Student: What is the target, and where is its binding site?

Tutor: It is a bacterial mannose-6-phosphate isomerase, or possibly one domain of it. The site spans strands and neighbouring loops, with many charged and polar side chains and a few hydrophobic ones.

Student: Here is the target sequence: MQRVVVANQARFAAEKMQKVPLFESGRFFCDLYCLAPGQSQRVHSHAESDKVYYVLSGRATIQVGGEVDEVDAGIAVLAPAGLAHGVDNRTAGPVTLLVFMAPRPEHG

And here is the starting design, an 80-residue minibinder: MTLYERVKADVEVYADDVGDEASPRDVADEVRVLAKEHGVTDERIYRALLAVGLEGLRRENIRHEARRRGEDPEAALAAQ

In silico complex, binder last:
Amino acid sequence: MQRVVVANQARFAAEKMQKVPLFESGRFFCDLYCLAPGQSQRVHSHAESDKVYYVLSGRATIQVGGEVDEVDAGIAVLAPAGLAHGVDNRTAGPVTLLVFMAPRPEHG
Amino acid sequence: MTLYERVKADVEVYADDVGDEASPRDVADEVRVLAKEHGVTDERIYRALLAVGLEGLRRENIRHEARRRGEDPEAALAAQ
């Protein structure tokens, strides 16, 4: 079986948020997002893919469509295909999220 | 900051944050969003994307040439 201790995978950089690949296939990917204080992933959308944010540690500010909420660890949020979404760390501590996206977007 | 600099900064953030997750359709949709936000044409946004992409290629070429010479690619890049 493929397994990982997710907490051991966290990486942070001062210049921008970090994405640590955990699992992927031809159908989906699963990353660990690591946001130092003040870091974010810019609001964007995916026309044909759903994204799930699951907060592992800290408190994330998450936008989906026109809604913005503070999301504590242990809570998962669905960003459906076509809706604008983003994540921001407005706290003084690190935030980590488990992130799934399916279907995997086609790249060049 | 000039309009061009603001546009390029936003495009660079998108490319860095989302580029690895974006399909060609996602990019086209984001171009329209950025064009509206900045009051510029879609073409202006695509030109900014090209500029960001060309800078990325220059950086990777510097790394590649350093590796060929047996040098540290990140040190070679930092020396630019």

How are mutations in the binder judged?

Tutor: Each design is made from the running best and compared with it. Every structure and every effect on binding is a computed prediction, not a measurement.

Student: Binder S23, in the loop after helix 1, rests against target P105. How's binding affected by S23A?

Tutor: Negatively, and by a large predicted margin. The binder can no longer be placed reliably on the target. Alanine lacks only the hydroxyl, so that group may help shape the binder's loop.

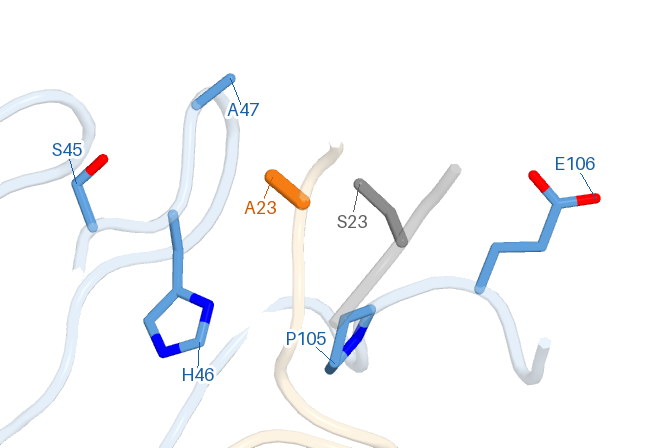
S23A is shown with the old side chain in gray, the new one in orange, and target S45, H46, A47, P105 and E106 in blue. In every panel, a dashed line is a polar contact in that particular model; the text follows the consensus of the predictions, so the two can differ.

Student: Binder L34, in helix 2, just grazes target R42. Briefly: L34A and binding?

Tutor: It is predicted to impair it severely, leaving the binding arrangement uncertain. So faint a contact hardly explains that. The larger side chain may support the binder's own helix packing.

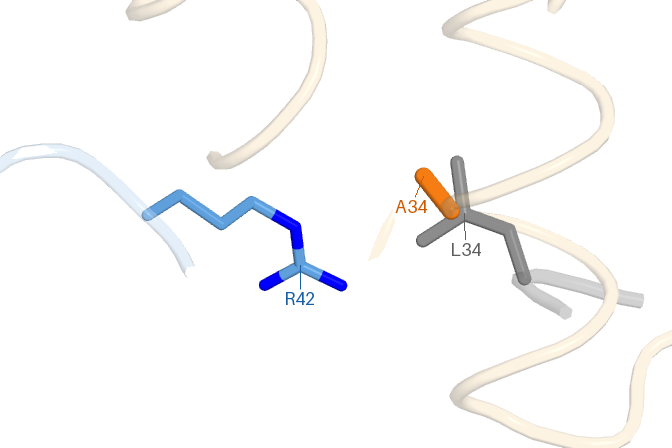
L34A is overlaid on the earlier design's pose beside target R42.

Student: Binder E21, in helix 1, forms salt bridges with target K19 and K51, lies against target F29 and M101, and hydrogen-bonds to target Y33, Q41 and H46. Does the E21S variant represent an improvement in binding?

Tutor: No, a large predicted regression, with no dependable placement. Serine is uncharged and probably too short to reach that group of partners.

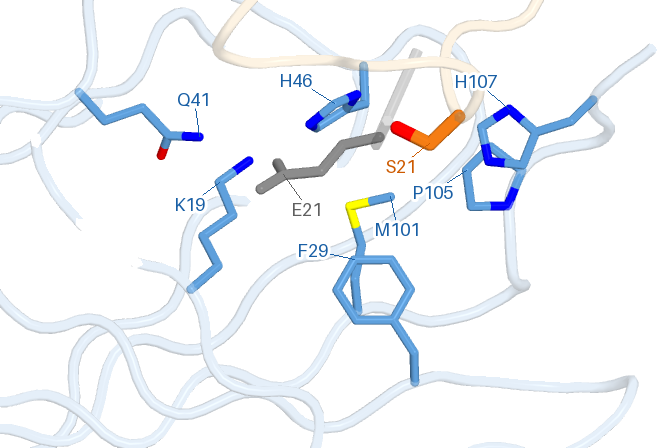
E21S is overlaid on the earlier pose among target residues including K19, F29, Q41, H46 and M101.

Student: E21Q+S23W changes that same glutamate along with the serine next to target P105. Would one anticipate it binding less well than the running best?

Tutor: Yes, much weaker binding is predicted, and no new contacts can be trusted. Glutamine lacks the charge that suits the target's lysines, and tryptophan may crowd the loop. Either mutation or both could be responsible.

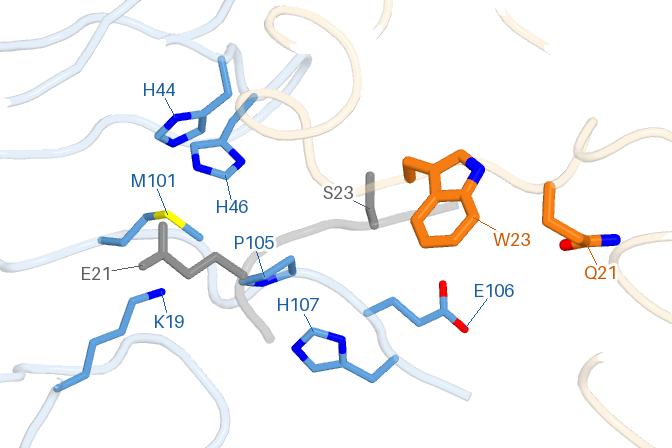
E21Q+S23W is overlaid on the earlier pose near target K19, H46, M101, P105 and H107.

Student: Binder D17, in helix 1, touches target Q41, hydrogen-bonds to the backbone of target R42, and uses its own backbone to bond to target K19 and Q41. True or false: with D17K, the binder no longer binds as well as the running best.

Tutor: True, it is predicted to bind far less well, and the complex becomes uncertain. A positive charge is plausibly unwelcome near target K19 and R42.

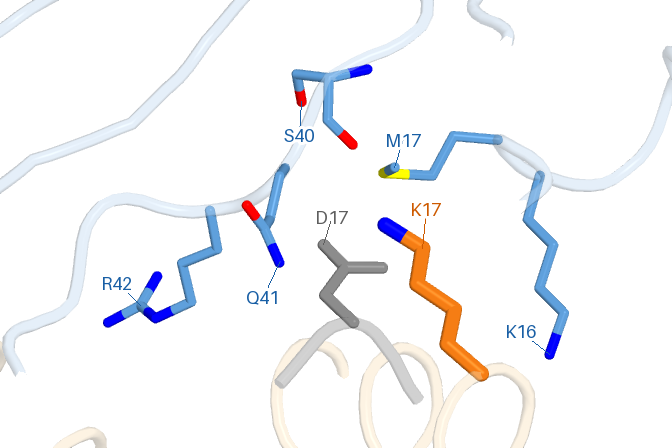
D17K is overlaid on the earlier pose near target K16, M17, S40, Q41 and R42.

Student: D17Q+E30N changes that aspartate again, plus binder E30 in helix 2, which forms a salt bridge with target R42. How's binding affected?

Tutor: It isn't, really, in the prediction, so the start remains the running best. Binder Q17 keeps the old contacts, touches target M17 and hydrogen-bonds to the backbone of target S40. Binder N30 meets target H44 and bonds to the backbone of target S45, while binder D16 pairs with target K16. These gains may simply offset the lost salt bridge.

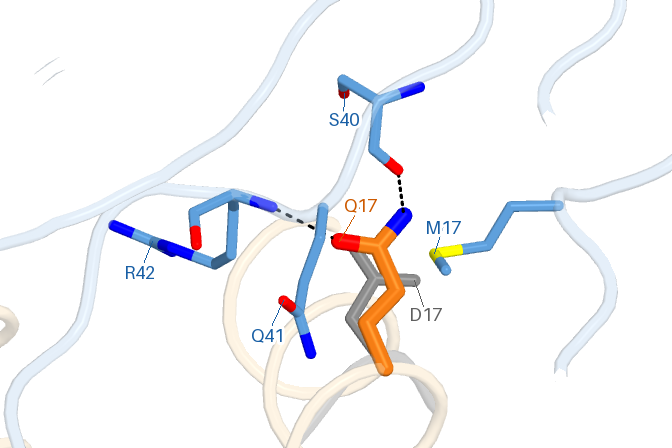
D17Q is shown with target M17, S40, Q41 and R42.

Student: Binder D26, in helix 2, sits against target H46 and hydrogen-bonds to it and to the backbone of target A47. Briefly: D26L and binding?

Tutor: It is expected to impair it greatly, and no convincing complex emerges. Leucine's side chain cannot make those hydrogen bonds, which is the likely cost.

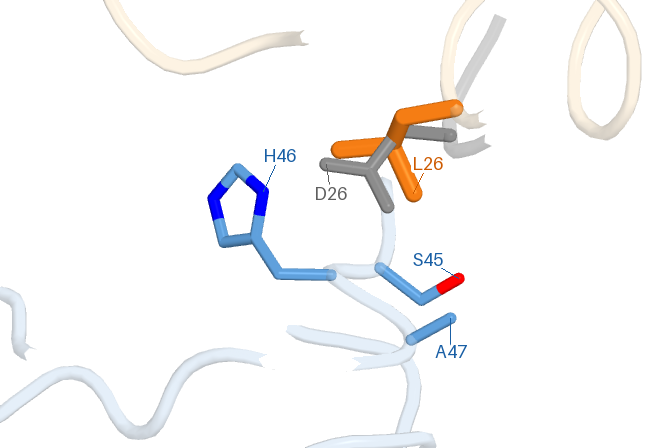
D26L is shown with target S45, H46 and A47.

Student: Binder G19, in helix 1, has no consistent contact with the target. Does G19T represent an improvement in binding?

Tutor: No, a predicted regression, with the binder's position in doubt. Contacts don't explain it. A branched side chain may fit poorly near the end of this helix.

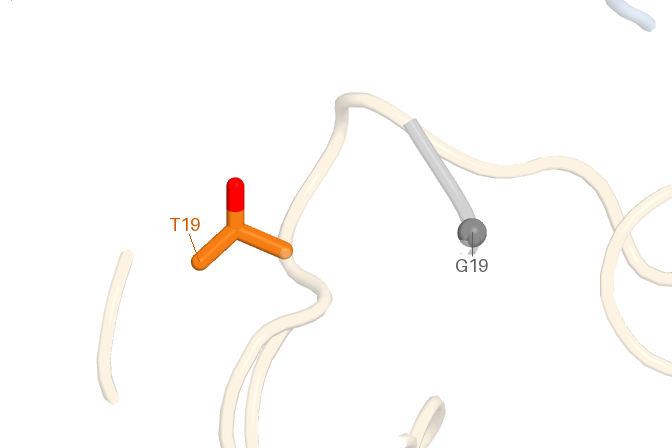
G19T is overlaid on the earlier pose, with no target residue close enough to draw.

Student: Back to binder L34 and its light contact with target R42. Would one anticipate L34I binding less well than the running best?

Tutor: No, better binding is predicted, and this becomes the running best. Binder I34 still only brushes target R42. Elsewhere, binder D16 and R68 gain salt bridges with target K16 and E24 respectively, and binder V13 loses touch with target R42. Given the alanine result, bulk seems to matter here, and isoleucine's shape may settle the helices more favorably.

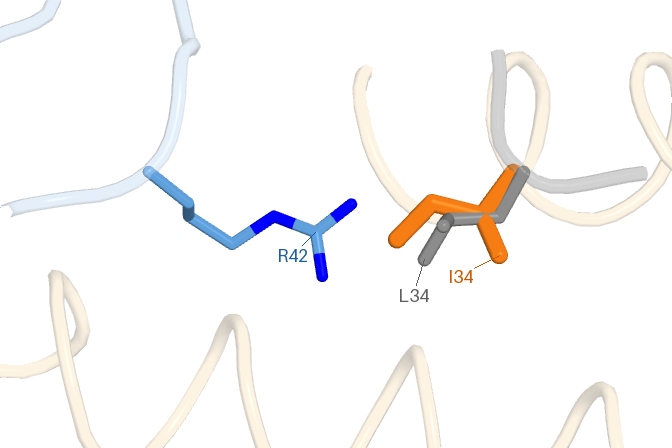
L34I is shown beside target R42.

Student: Binder H64, in helix 3, makes marginal contact with target E24. True or false: with H64E, the binder no longer binds as well as the running best.

Tutor: True, predicted binding is much weaker, without a trustworthy arrangement. Repulsion between the new glutamate and target E24 is a reasonable guess.

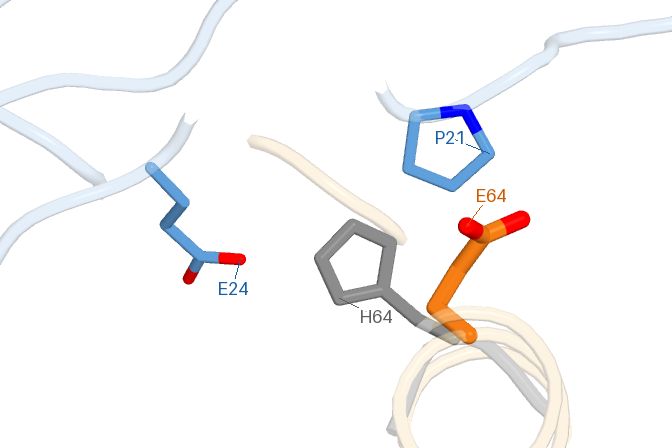
H64E is overlaid on the earlier pose near target P21 and E24.

Student: Binder P24, at the start of helix 2, leans on target H107. How's binding affected by P24N?

Tutor: Hardly at all, by the prediction, and the mutation isn't kept. Binder N24 trades that contact for glancing ones with target E106 and G108, suggesting that the proline's contact is dispensable.

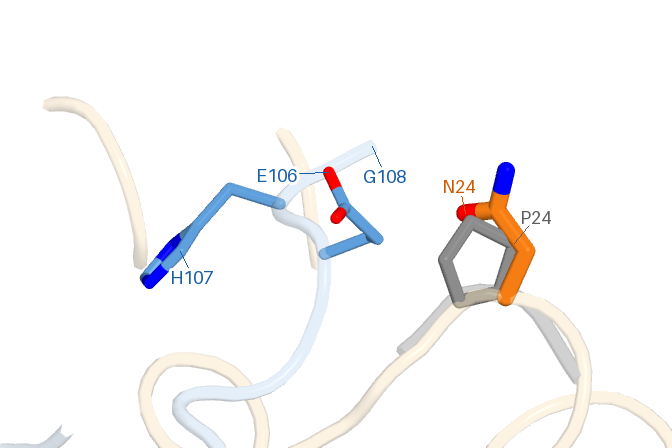
P24N is shown with target E106, H107 and G108.

Student: Binder D16, in helix 1, lies against target K16 in a salt bridge. Binder E65, in helix 3, pairs with target R104 but sits near the like charge of target E24. Briefly: D16E+E65G and binding?

Tutor: No real effect is predicted, so the running best stands. Binder E16 keeps its salt bridge, while G65 has no lasting target contact. Losing an attraction and a repulsion together may roughly cancel out.

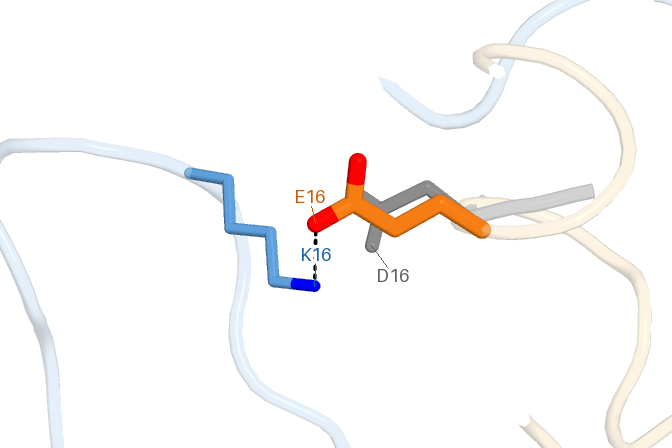
D16E is shown beside target K16.

Student: D10S+E65L replaces that same glutamate and binder D10, a helix 1 residue with no regular target contact. Does it represent an improvement?

Tutor: No, modelled binding is neither better nor worse, and neither mutation is carried forward. Neither new residue engages the target steadily. Again, the salt bridge to target R104 looks optional.

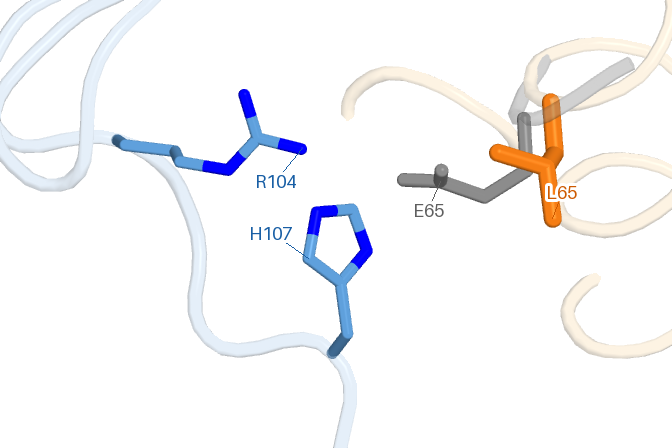
E65L is shown with target R104 and H107.

Student: Binder D26 is the partner of target H46 and A47. Would one anticipate D26T binding less well than the running best?

Tutor: Yes, far weaker binding is expected, with no clear way of docking. Threonine is polar, yet it fares badly as leucine does, so the position probably needs aspartate's charge or hydrogen-bond geometry.

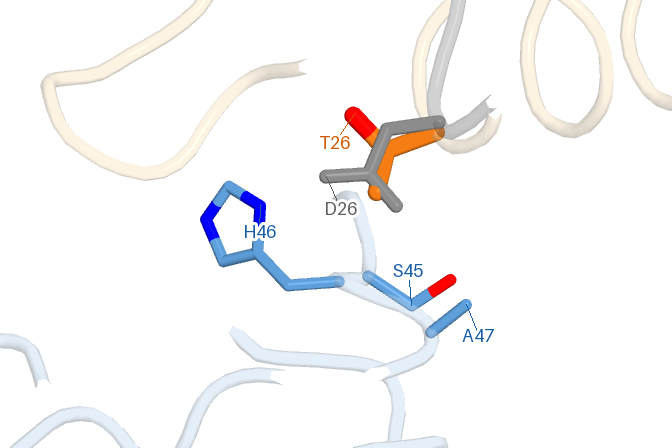
D26T is overlaid on the earlier pose near target S45, H46 and A47.

Student: Binder Y14, in helix 1, rests on target R42. True or false: with Y14P, the binder no longer binds as well as the running best.

Tutor: True, computed binding is far worse, and the placement is unreliable. Proline removes the aromatic ring and probably distorts the helix that carries binder D17 and E21.

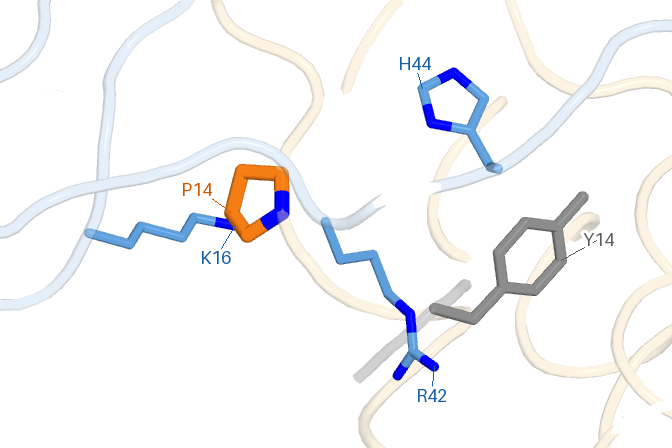
Y14P is overlaid on the earlier pose near target K16, R42 and H44.

Student: In the running best, binder D17 touches target R42 and bonds through its backbone to target K19, while binder E30 only skims target V43, H44 and S45. How's binding affected by D17Q+E30N with I34 in place?

Tutor: Positively, with a large predicted gain, making this the running best. Binder Q17 hydrogen-bonds to the backbones of target S40 and R42, lies against target Q41, and bonds through its own backbone to target K19 and Q41. Binder N30 meets target H44 and bonds to the backbone of target S45. Binder E21 also gains a hydrogen bond to target H46, and target R42 exchanges its contact with binder Y14 for a salt bridge with binder E37.

Student: Why does the same pair do so little in the starting design?

Tutor: Possibly because binder E30 has a salt bridge to lose there and none here, so the new hydrogen bonds come at less cost. Neither mutation appears alone, so the credit belongs to the pair.

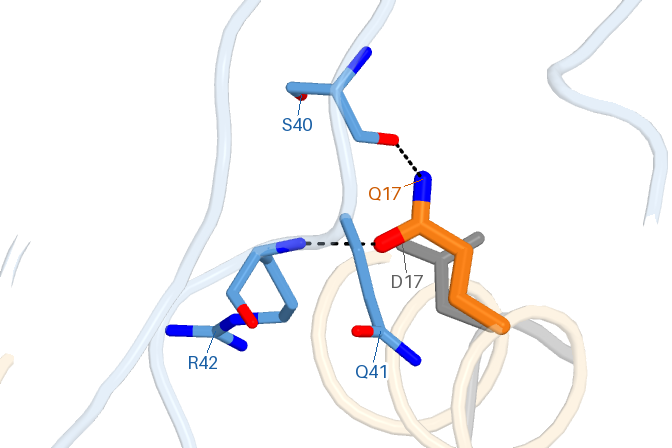
D17Q is shown with target S40, Q41 and R42.

Student: Binder L57, in helix 3, makes no sustained contact with the target. Briefly: L57A and binding?

Tutor: It improves it, in the prediction, and joins the running best. Binder A57 has no steady contact either. However, binder D10 gains a backbone hydrogen bond to target R42, binder D20 settles against target K19, and binder H64 hydrogen-bonds to target D31. The effect looks indirect, with the smaller side chain perhaps letting the helices shift.

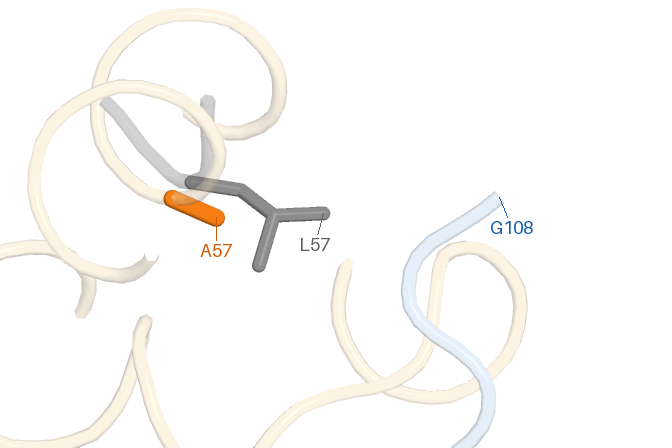
L57A is shown with target G108.

Student: Binder N30 contacts target H44 and the backbone of target S45. Does N30L represent an improvement in binding?

Tutor: No, a large predicted regression. The binder sits differently, and its L30 finds no consistent partner. Leucine is similar in size but lacks the amide, so the hydrogen bond probably helps hold the earlier arrangement.

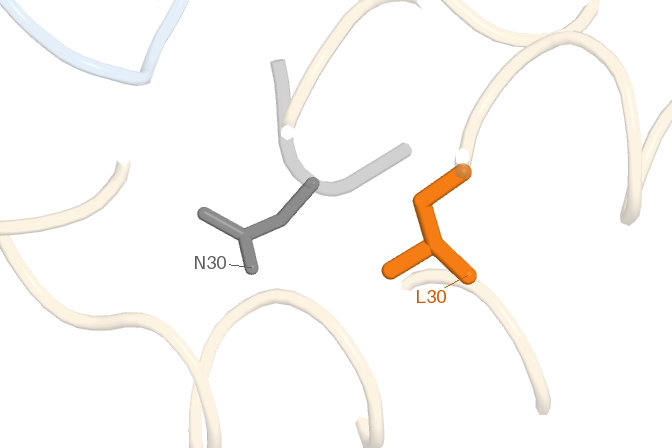
N30L is shown with the old binder overlaid on the new pose and no target residue close enough to draw.

Student: Which design is best overall?

Tutor: The one with D17Q+E30N+L34I+L57A. Its interface is modelled with confidence, and it is predicted to bind far better than the start. Its sequence is: MTLYERVKADVEVYADQVGDEASPRDVADNVRVIAKEHGVTDERIYRALLAVGLEGARRENIRHEARRRGEDPEAALAAQ

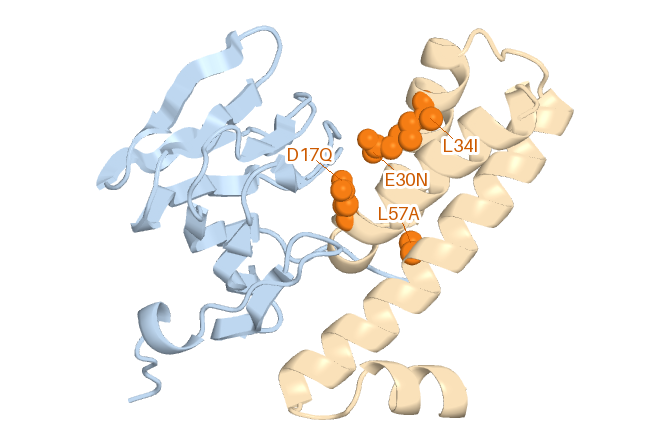
The whole final complex is shown with the target in pale blue, the binder in pale orange, and side chains that differ from the start as orange spheres.

Student: So what does this target want from a binder?

Tutor: The predictions favor precisely placed polar groups on helices 1 and 2. That means glutamate at binder position 21 to reach target K19 and K51, and aspartate at 26 for target H46 and A47. With isoleucine at binder position 34, they also favor glutamine at 17 together with asparagine at 30, which bond to the backbones of target S40, R42 and S45.

Around those, the predictions favor keeping binder G19 and S23 and using alanine at 57, probably for the binder's own shape. Binder positions 10, 16, 24 and 65 tolerate the replacements tried. The binder changes to avoid are lysine at 17, glutamate at 64, proline at 14, alanine at 34, leucine at 30, and giving up the carboxylate at 21 or 26.